User: The target is a bacterial 8-oxo-dGTP diphosphatase.

Target sequence: MGNSKPHFNVAAAIILKNDRVLITKRLKGSHLEGFWEFPGGKQEKGESLEDCLEREIDEELGLKIRANNSLLIVNHDYGFKSISLYVFGCTIIAGEPRALQCLEIRWVDPADLEKFEFPPPDLKIIELLNL

Starting nanobody, numbered sequentially: DVQLVESGGGLVQPGGSLRLSCAASGDISGINYFGWYRQAPGKQRELVATILRRGTTEYADSVKGRFTISRDNAKNTVYLQMNSLRPEDTAVYYCNALEITRSTEFINYWGQGTLVTVSS

In silico complex, binder last:
Amino acid sequence: MGNSKPHFNVAAAIILKNDRVLITKRLKGSHLEGFWEFPGGKQEKGESLEDCLEREIDEELGLKIRANNSLLIVNHDYGFKSISLYVFGCTIIAGEPRALQCLEIRWVDPADLEKFEFPPPDLKIIELLNL
Amino acid sequence: DVQLVESGGGLVQPGGSLRLSCAASGDISGINYFGWYRQAPGKQRELVATILRRGTTEYADSVKGRFTISRDNAKNTVYLQMNSLRPEDTAVYYCNALEITRSTEFINYWGQGTLVTVSS
């Protein structure tokens, strides 16, 4: 019954522009190398999930966003760790995204997201975006 | 426009059960998901459970295994079955519907809330 493996809170952004959503490709050498994901990162001690997301998007993409309300929580167990993925709708405040800490960025029509390989928790975000 | 009306709140003893209902009316054809949020006194509103258009459900860790979200499409009603209730579950519960437009808008619709009090 004990919780002996690490658990992380992770924030992820849905950033929409011109009917497309922003996705990023993970850096080589990372867990799930070469997979696409919705941009975000792990919550650090002492910050809100919104602050985490705004910080991570600035660091990874150089993009200034505002995280709105949480839209979805996806819990996932990788075996060696577990996560709670908090998904936020986000508004662009300023800037254009640049691939600062990822291999590639892409603006994708939500209907085309199935053509990209995503980690299991991110598949729920794809379901949210497609009617 | 979408309207949401919650019902089913009340006073219940620890270990008890309640079922909340959320009746949705108006043009719900564009709704991406329905959700339940709660807000305890002095705390921020938190997401409890969601049900996506295609029926996928997700839960906050604090309620997983005790709460079940479901929907009856014929009645346009979303339910939250709350079992094994604890004093920490005391809050105003809000129904939420989300529309994500292709023109980059996140449109949230909220009910007025229903109070759940768990106390001996």

All structures and binding effects here are model predictions, not experimental findings.

What happens when the binder's asparagine 32 changes to tyrosine?

Model: Predicted affinity falls sharply. In CDR1, Asn32 hydrogen-bonds to the backbone of target Leu128 and rests against target Leu131. The tyrosine design has no reliable pose, so a poor fit for the ring is only an inference.

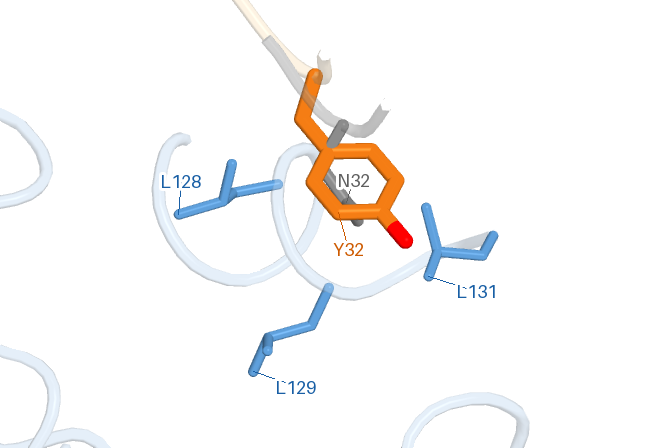
Asparagine 32 to tyrosine near target Leu128 and Leu131, with the old side chain gray, the new one orange and target residues blue. Only one of the repeated predictions is pictured each time, with dashes for its possible hydrogen bonds; the text follows the consensus of the predictions, so the two can differ.

User: What about glutamate 58 to alanine, in CDR2?

Model: This design is expected to be a stronger binder and becomes the parent. Glu58 forms a salt bridge with target Lys124 and lies against target Leu72 and Val74, whereas alanine only grazes the target's Leu72 and Ile73. Holding a charge beside that greasy patch may cost more than the salt bridge returns.

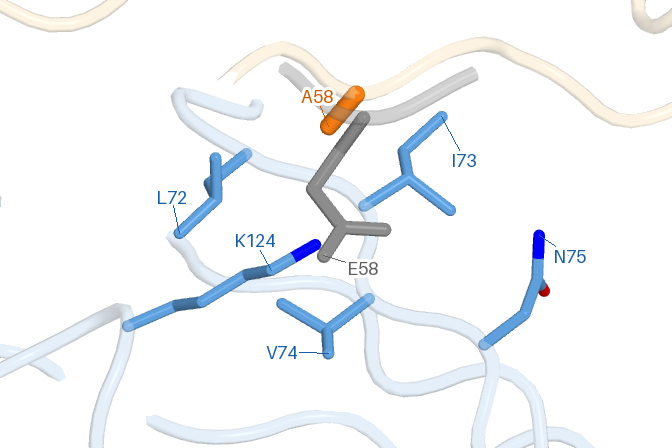
Glutamate 58 to alanine, with target Leu72, Ile73, Val74 and Lys124.

User: And threonine 104 to serine, in CDR3?

Model: Predicted affinity rises, so this substitution carries forward. Thr104 sits against target Leu16, Lys17 and Asn18. Serine keeps the Leu16 contact and hydrogen-bonds to the backbone of target Asp19, perhaps because shedding the methyl frees its hydroxyl to turn. The backbone of binder Tyr59 also bonds to target Asn75.

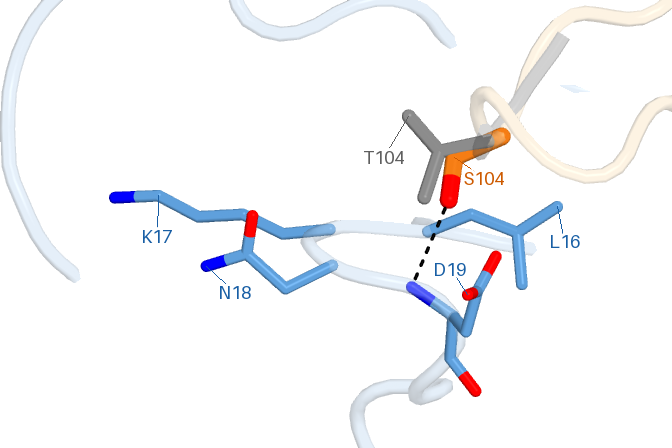
Threonine 104 to serine beside target Leu16 through Asp19.

User: Suppose glycine 30 to serine is paired with asparagine 32 to tyrosine?

Model: The pair scores far below the parent in predicted binding, with no dependable pose. In the parent, Gly30 just brushes target Leu131 and Asn32 bonds to target Leu128. Tyrosine alone already brings a steep drop, so serine's own effect is unknown.

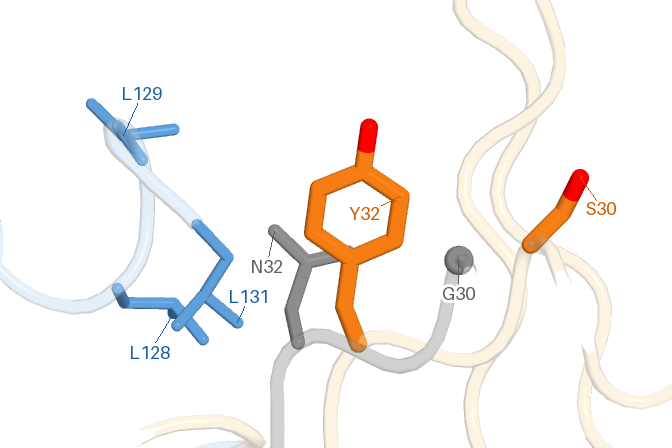
Glycine 30 to serine and asparagine 32 to tyrosine, near target Leu128 and Leu131.

User: How about isoleucine 31 to arginine with arginine 53 to serine?

Model: That design is predicted to bind much more weakly. Target Leu131 lies against Arg53 of CDR2 and lightly meets Ile31 of CDR1. The substitutions may strip away its nonpolar cover, but the new pose is uncertain and neither can be singled out.

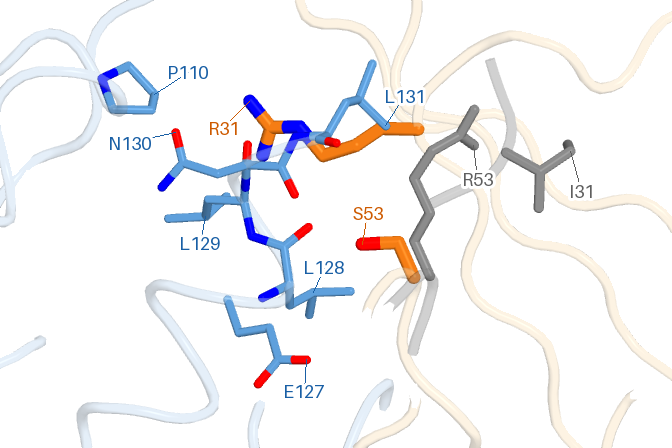
Isoleucine 31 to arginine and arginine 53 to serine, overlaid on the parent's pose near target Glu127 through Leu131.

User: What does phenylalanine 106 to isoleucine do?

Model: Predicted affinity drops steeply. This CDR3 ring nestles among Ile14, Leu16, Leu71 and Gly89 on the target's strands. The isoleucine design cannot be placed with confidence; presumably a smaller, branched side chain covers that hydrophobic surface less well.

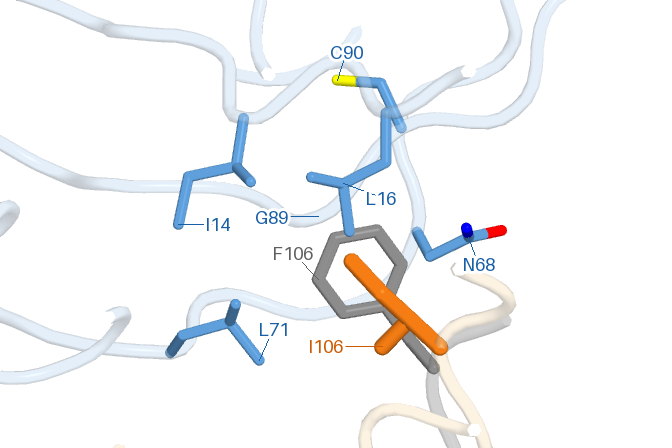
Phenylalanine 106 to isoleucine, with target Ile14, Leu16, Leu71 and Gly89.

User: And asparagine 32 to glycine?

Model: It is expected to be a far weaker binder. Glycine loses the hydrogen bond to target Leu128 and hardly reaches that residue or target Leu131. Since both larger and smaller replacements fare badly, asparagine's length and amide probably suit this exposed backbone at the end of the target's helix.

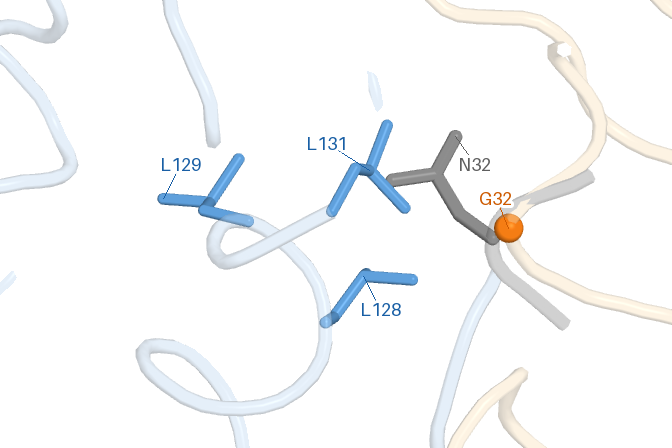
Asparagine 32 to glycine beside target Leu128 and Leu131.

User: What about isoleucine 28 to leucine together with threonine 101 to tyrosine?

Model: The design is predicted to bind more tightly and becomes the parent. Position 28 in CDR1 makes no lasting contact either way, and Tyr101 in CDR3 gives up threonine's faint touch on target Asp19.

Elsewhere, binder Arg54 bonds to the backbone of target Leu131, binder Asp61 bonds to target Ser84, and binder Ser103 meets target Asp19. The binder's Asn32, Ser104 and Asn108 lose contact with target Leu131, Leu16 and Asn69, respectively. The loops may settle differently, but neither substitution can be credited alone.

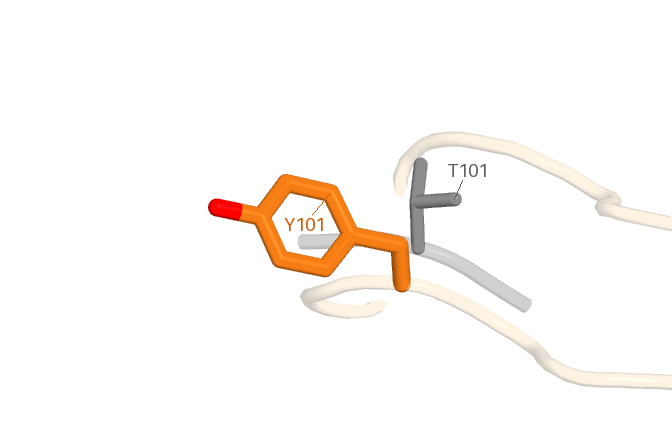
Threonine 101 to tyrosine, with no target residue close enough to draw.

User: Next is arginine 54 to asparagine with serine 103 to lysine. How does it compare?

Model: Its predicted binding is far below the parent's. Position 54 in CDR2 trades a hydrogen bond to target Leu131's backbone for one to target Glu127. Lys103 in CDR3 keeps serine's contact with target Pro110 but leaves target Asp19, despite their opposite charges. Despite gains elsewhere, binder Asn32 loses its bond to target Leu128, and binder Tyr33 its packing there. That disturbance may matter, though either substitution could cause it.

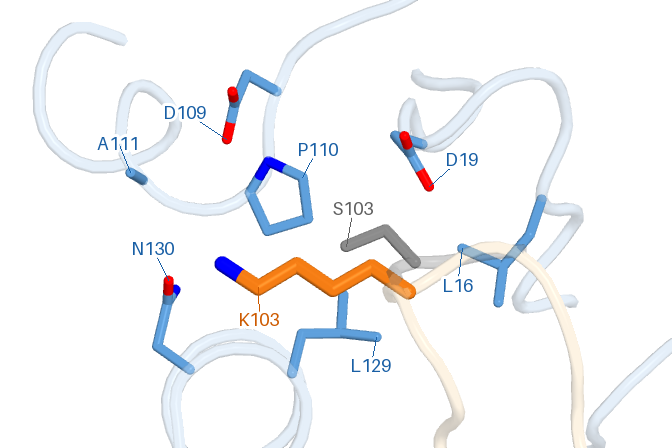
Serine 103 to lysine near target Asp19 and Pro110.

User: And serine 104 to alanine?

Model: Predicted affinity falls. In this parent, Ser104 hydrogen-bonds to both the backbone and side chain of target Asp19. Alanine has no hydroxyl and leans on target Leu16 instead, while neighboring contacts reshuffle. Taken with the threonine comparison, this suggests the site prefers a small, unbranched hydrogen-bond partner.

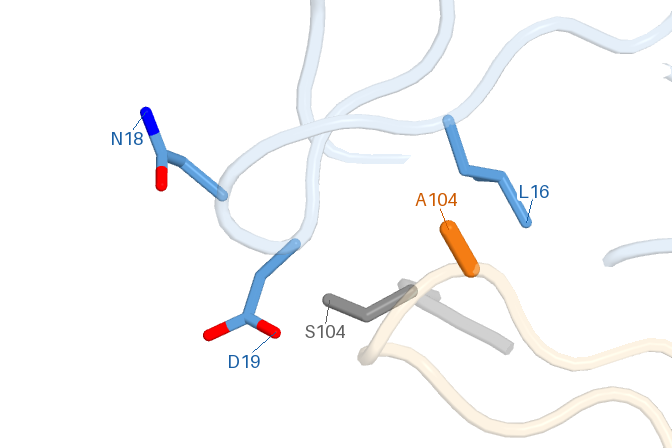
Serine 104 to alanine, with target Leu16, Asn18 and Asp19.

User: What comes of isoleucine 31 to glutamine?

Model: This design is expected to be a weaker binder. Isoleucine skims target Leu131, while glutamine finds no stable contact. Binder Arg54 loses its bond to that leucine, although binder Asn32 regains contact with it. Such small shifts explain little; a hydrophobic residue here may help support CDR1.

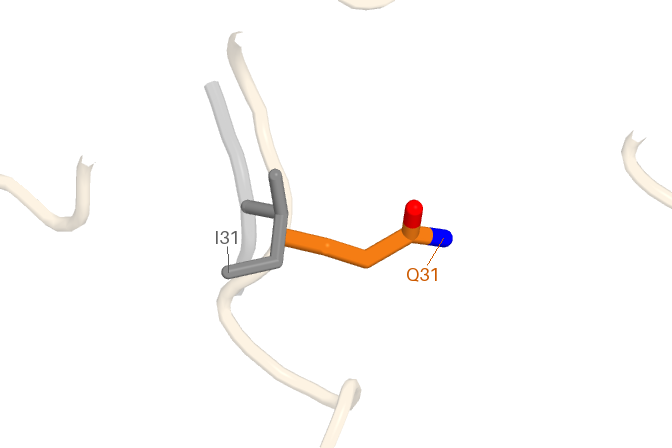
Isoleucine 31 to glutamine, with no target residue within drawing range.

User: How does alanine 58 to valine fare?

Model: It scores below the parent in predicted binding. Valine presses against target Ile73 and Lys124, which alanine only grazes, but binder Thr56 loses its packing on target Lys124 and binder Leu47 on target Leu71. With alanine outperforming both glutamate and valine, the likely lesson is that extra bulk here displaces neighboring contacts.

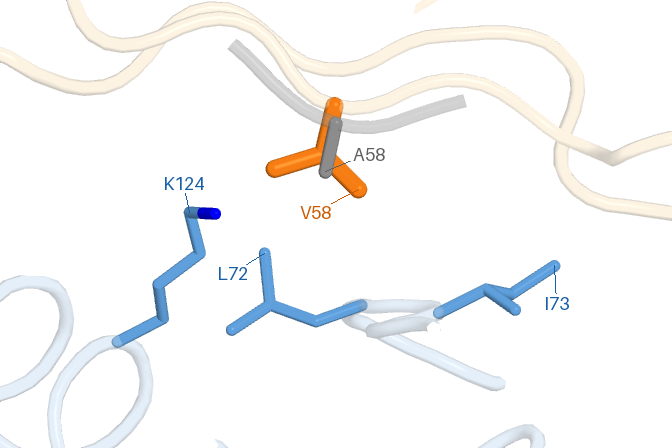
Alanine 58 to valine beside target Leu72, Ile73 and Lys124.

User: What about tyrosine 33 to leucine, in CDR1?

Model: Predicted affinity rises, making this the parent. Leucine gives up tyrosine's hydrogen bond to the backbone of target Leu71 but still packs against the target's Leu71 and Leu128. A compact aliphatic side chain may fit better between them. Binder Asn32, Leu47 and Asn108 pick up contacts with target Leu131, Ser70 and Asn69, respectively, while binder Arg54 loses its bond to target Leu131.

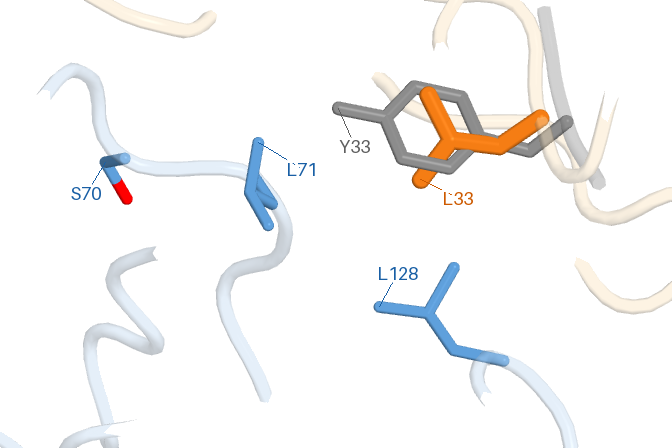
Tyrosine 33 to leucine, with target Ser70, Leu71 and Leu128.

User: And isoleucine 107 to leucine?

Model: Predicted affinity is essentially unchanged, and the parent stays. Neither side chain makes sustained contact with the target from this CDR3 position, which fits a neutral exchange of similar residues.

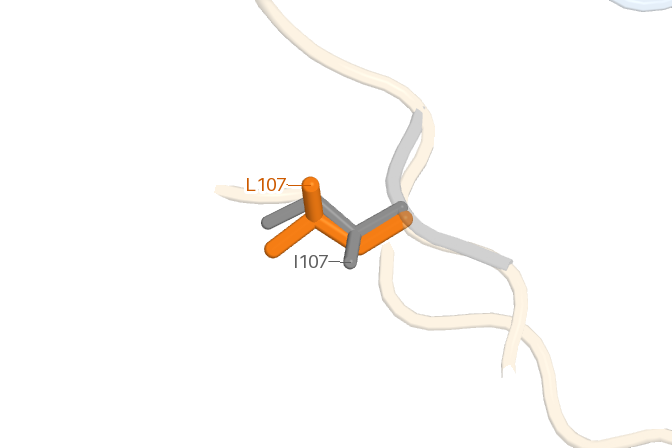
Isoleucine 107 to leucine, with no target residue near enough to show.

User: What does phenylalanine 106 to isoleucine do in this parent?

Model: The design is predicted to bind more weakly. Isoleucine holds on to target Leu16 and Leu71 but misses target Ile14 and Gly89, which the ring reaches. Binder Thr50 also loses its contacts with target Leu71 and Leu72. The drop is milder than before, but again suggests this patch needs the ring's breadth.

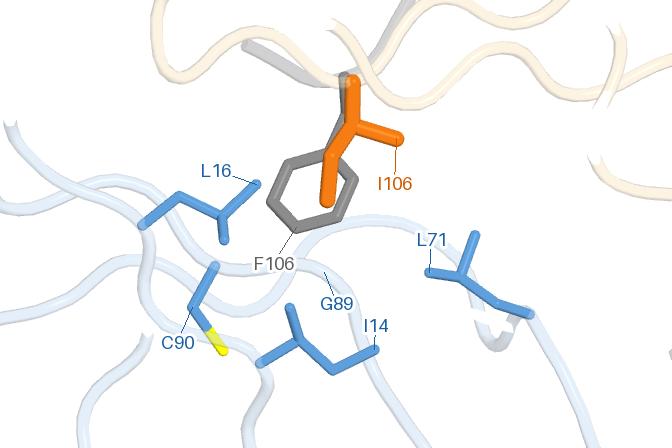
Phenylalanine 106 to isoleucine among target Ile14, Leu16, Leu71 and Gly89.

User: Which design comes out best, and what does this target want?

Model: The best combines isoleucine 28 to leucine, tyrosine 33 to leucine, glutamate 58 to alanine, threonine 101 to tyrosine and threonine 104 to serine. It is expected to be a far stronger binder than the start, and its modelled interface is confident.

Final sequence: DVQLVESGGGLVQPGGSLRLSCAASGDLSGINLFGWYRQAPGKQRELVATILRRGTTAYADSVKGRFTISRDNAKNTVYLQMNSLRPEDTAVYYCNALEIYRSSEFINYWGQGTLVTVSS

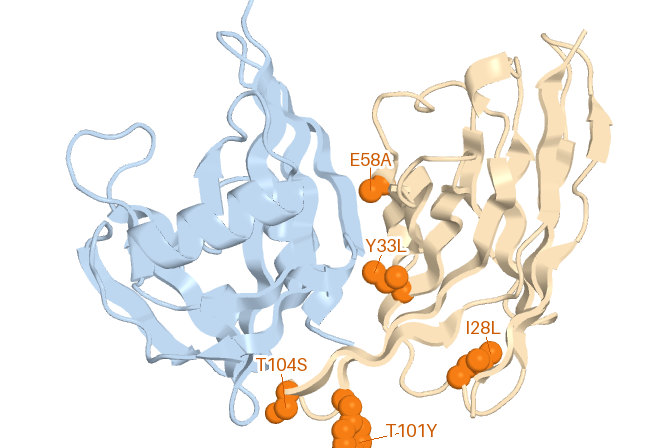
The whole final complex, with the target pale blue, the binder pale orange and side chains that differ from the start as orange spheres.

The predictions favor hydrophobic cover for the target's strands and nearby helix: a broad ring at binder position 106 over target Ile14, Leu16, Leu71 and Gly89, and leucine at binder position 33 between target Leu71 and Leu128. Binder Leu47, Leu52 and Leu98 extend that cover, though no substitution tests them.

Around it, they favor short polar side chains, with binder Asn32 bonding to target Leu128's backbone and binder Ser104 to target Asp19. Binder position 58 does best as a small alanine, even at the cost of a salt bridge, and position 31 as a hydrophobic isoleucine.

On the binder, they argue against replacing Asn32, shrinking Phe106, removing the hydroxyl at 104 or adding bulk at 58. They also urge caution with Arg53, Arg54 and Ser103, which are changed only in paired substitutions predicted to bind far more weakly.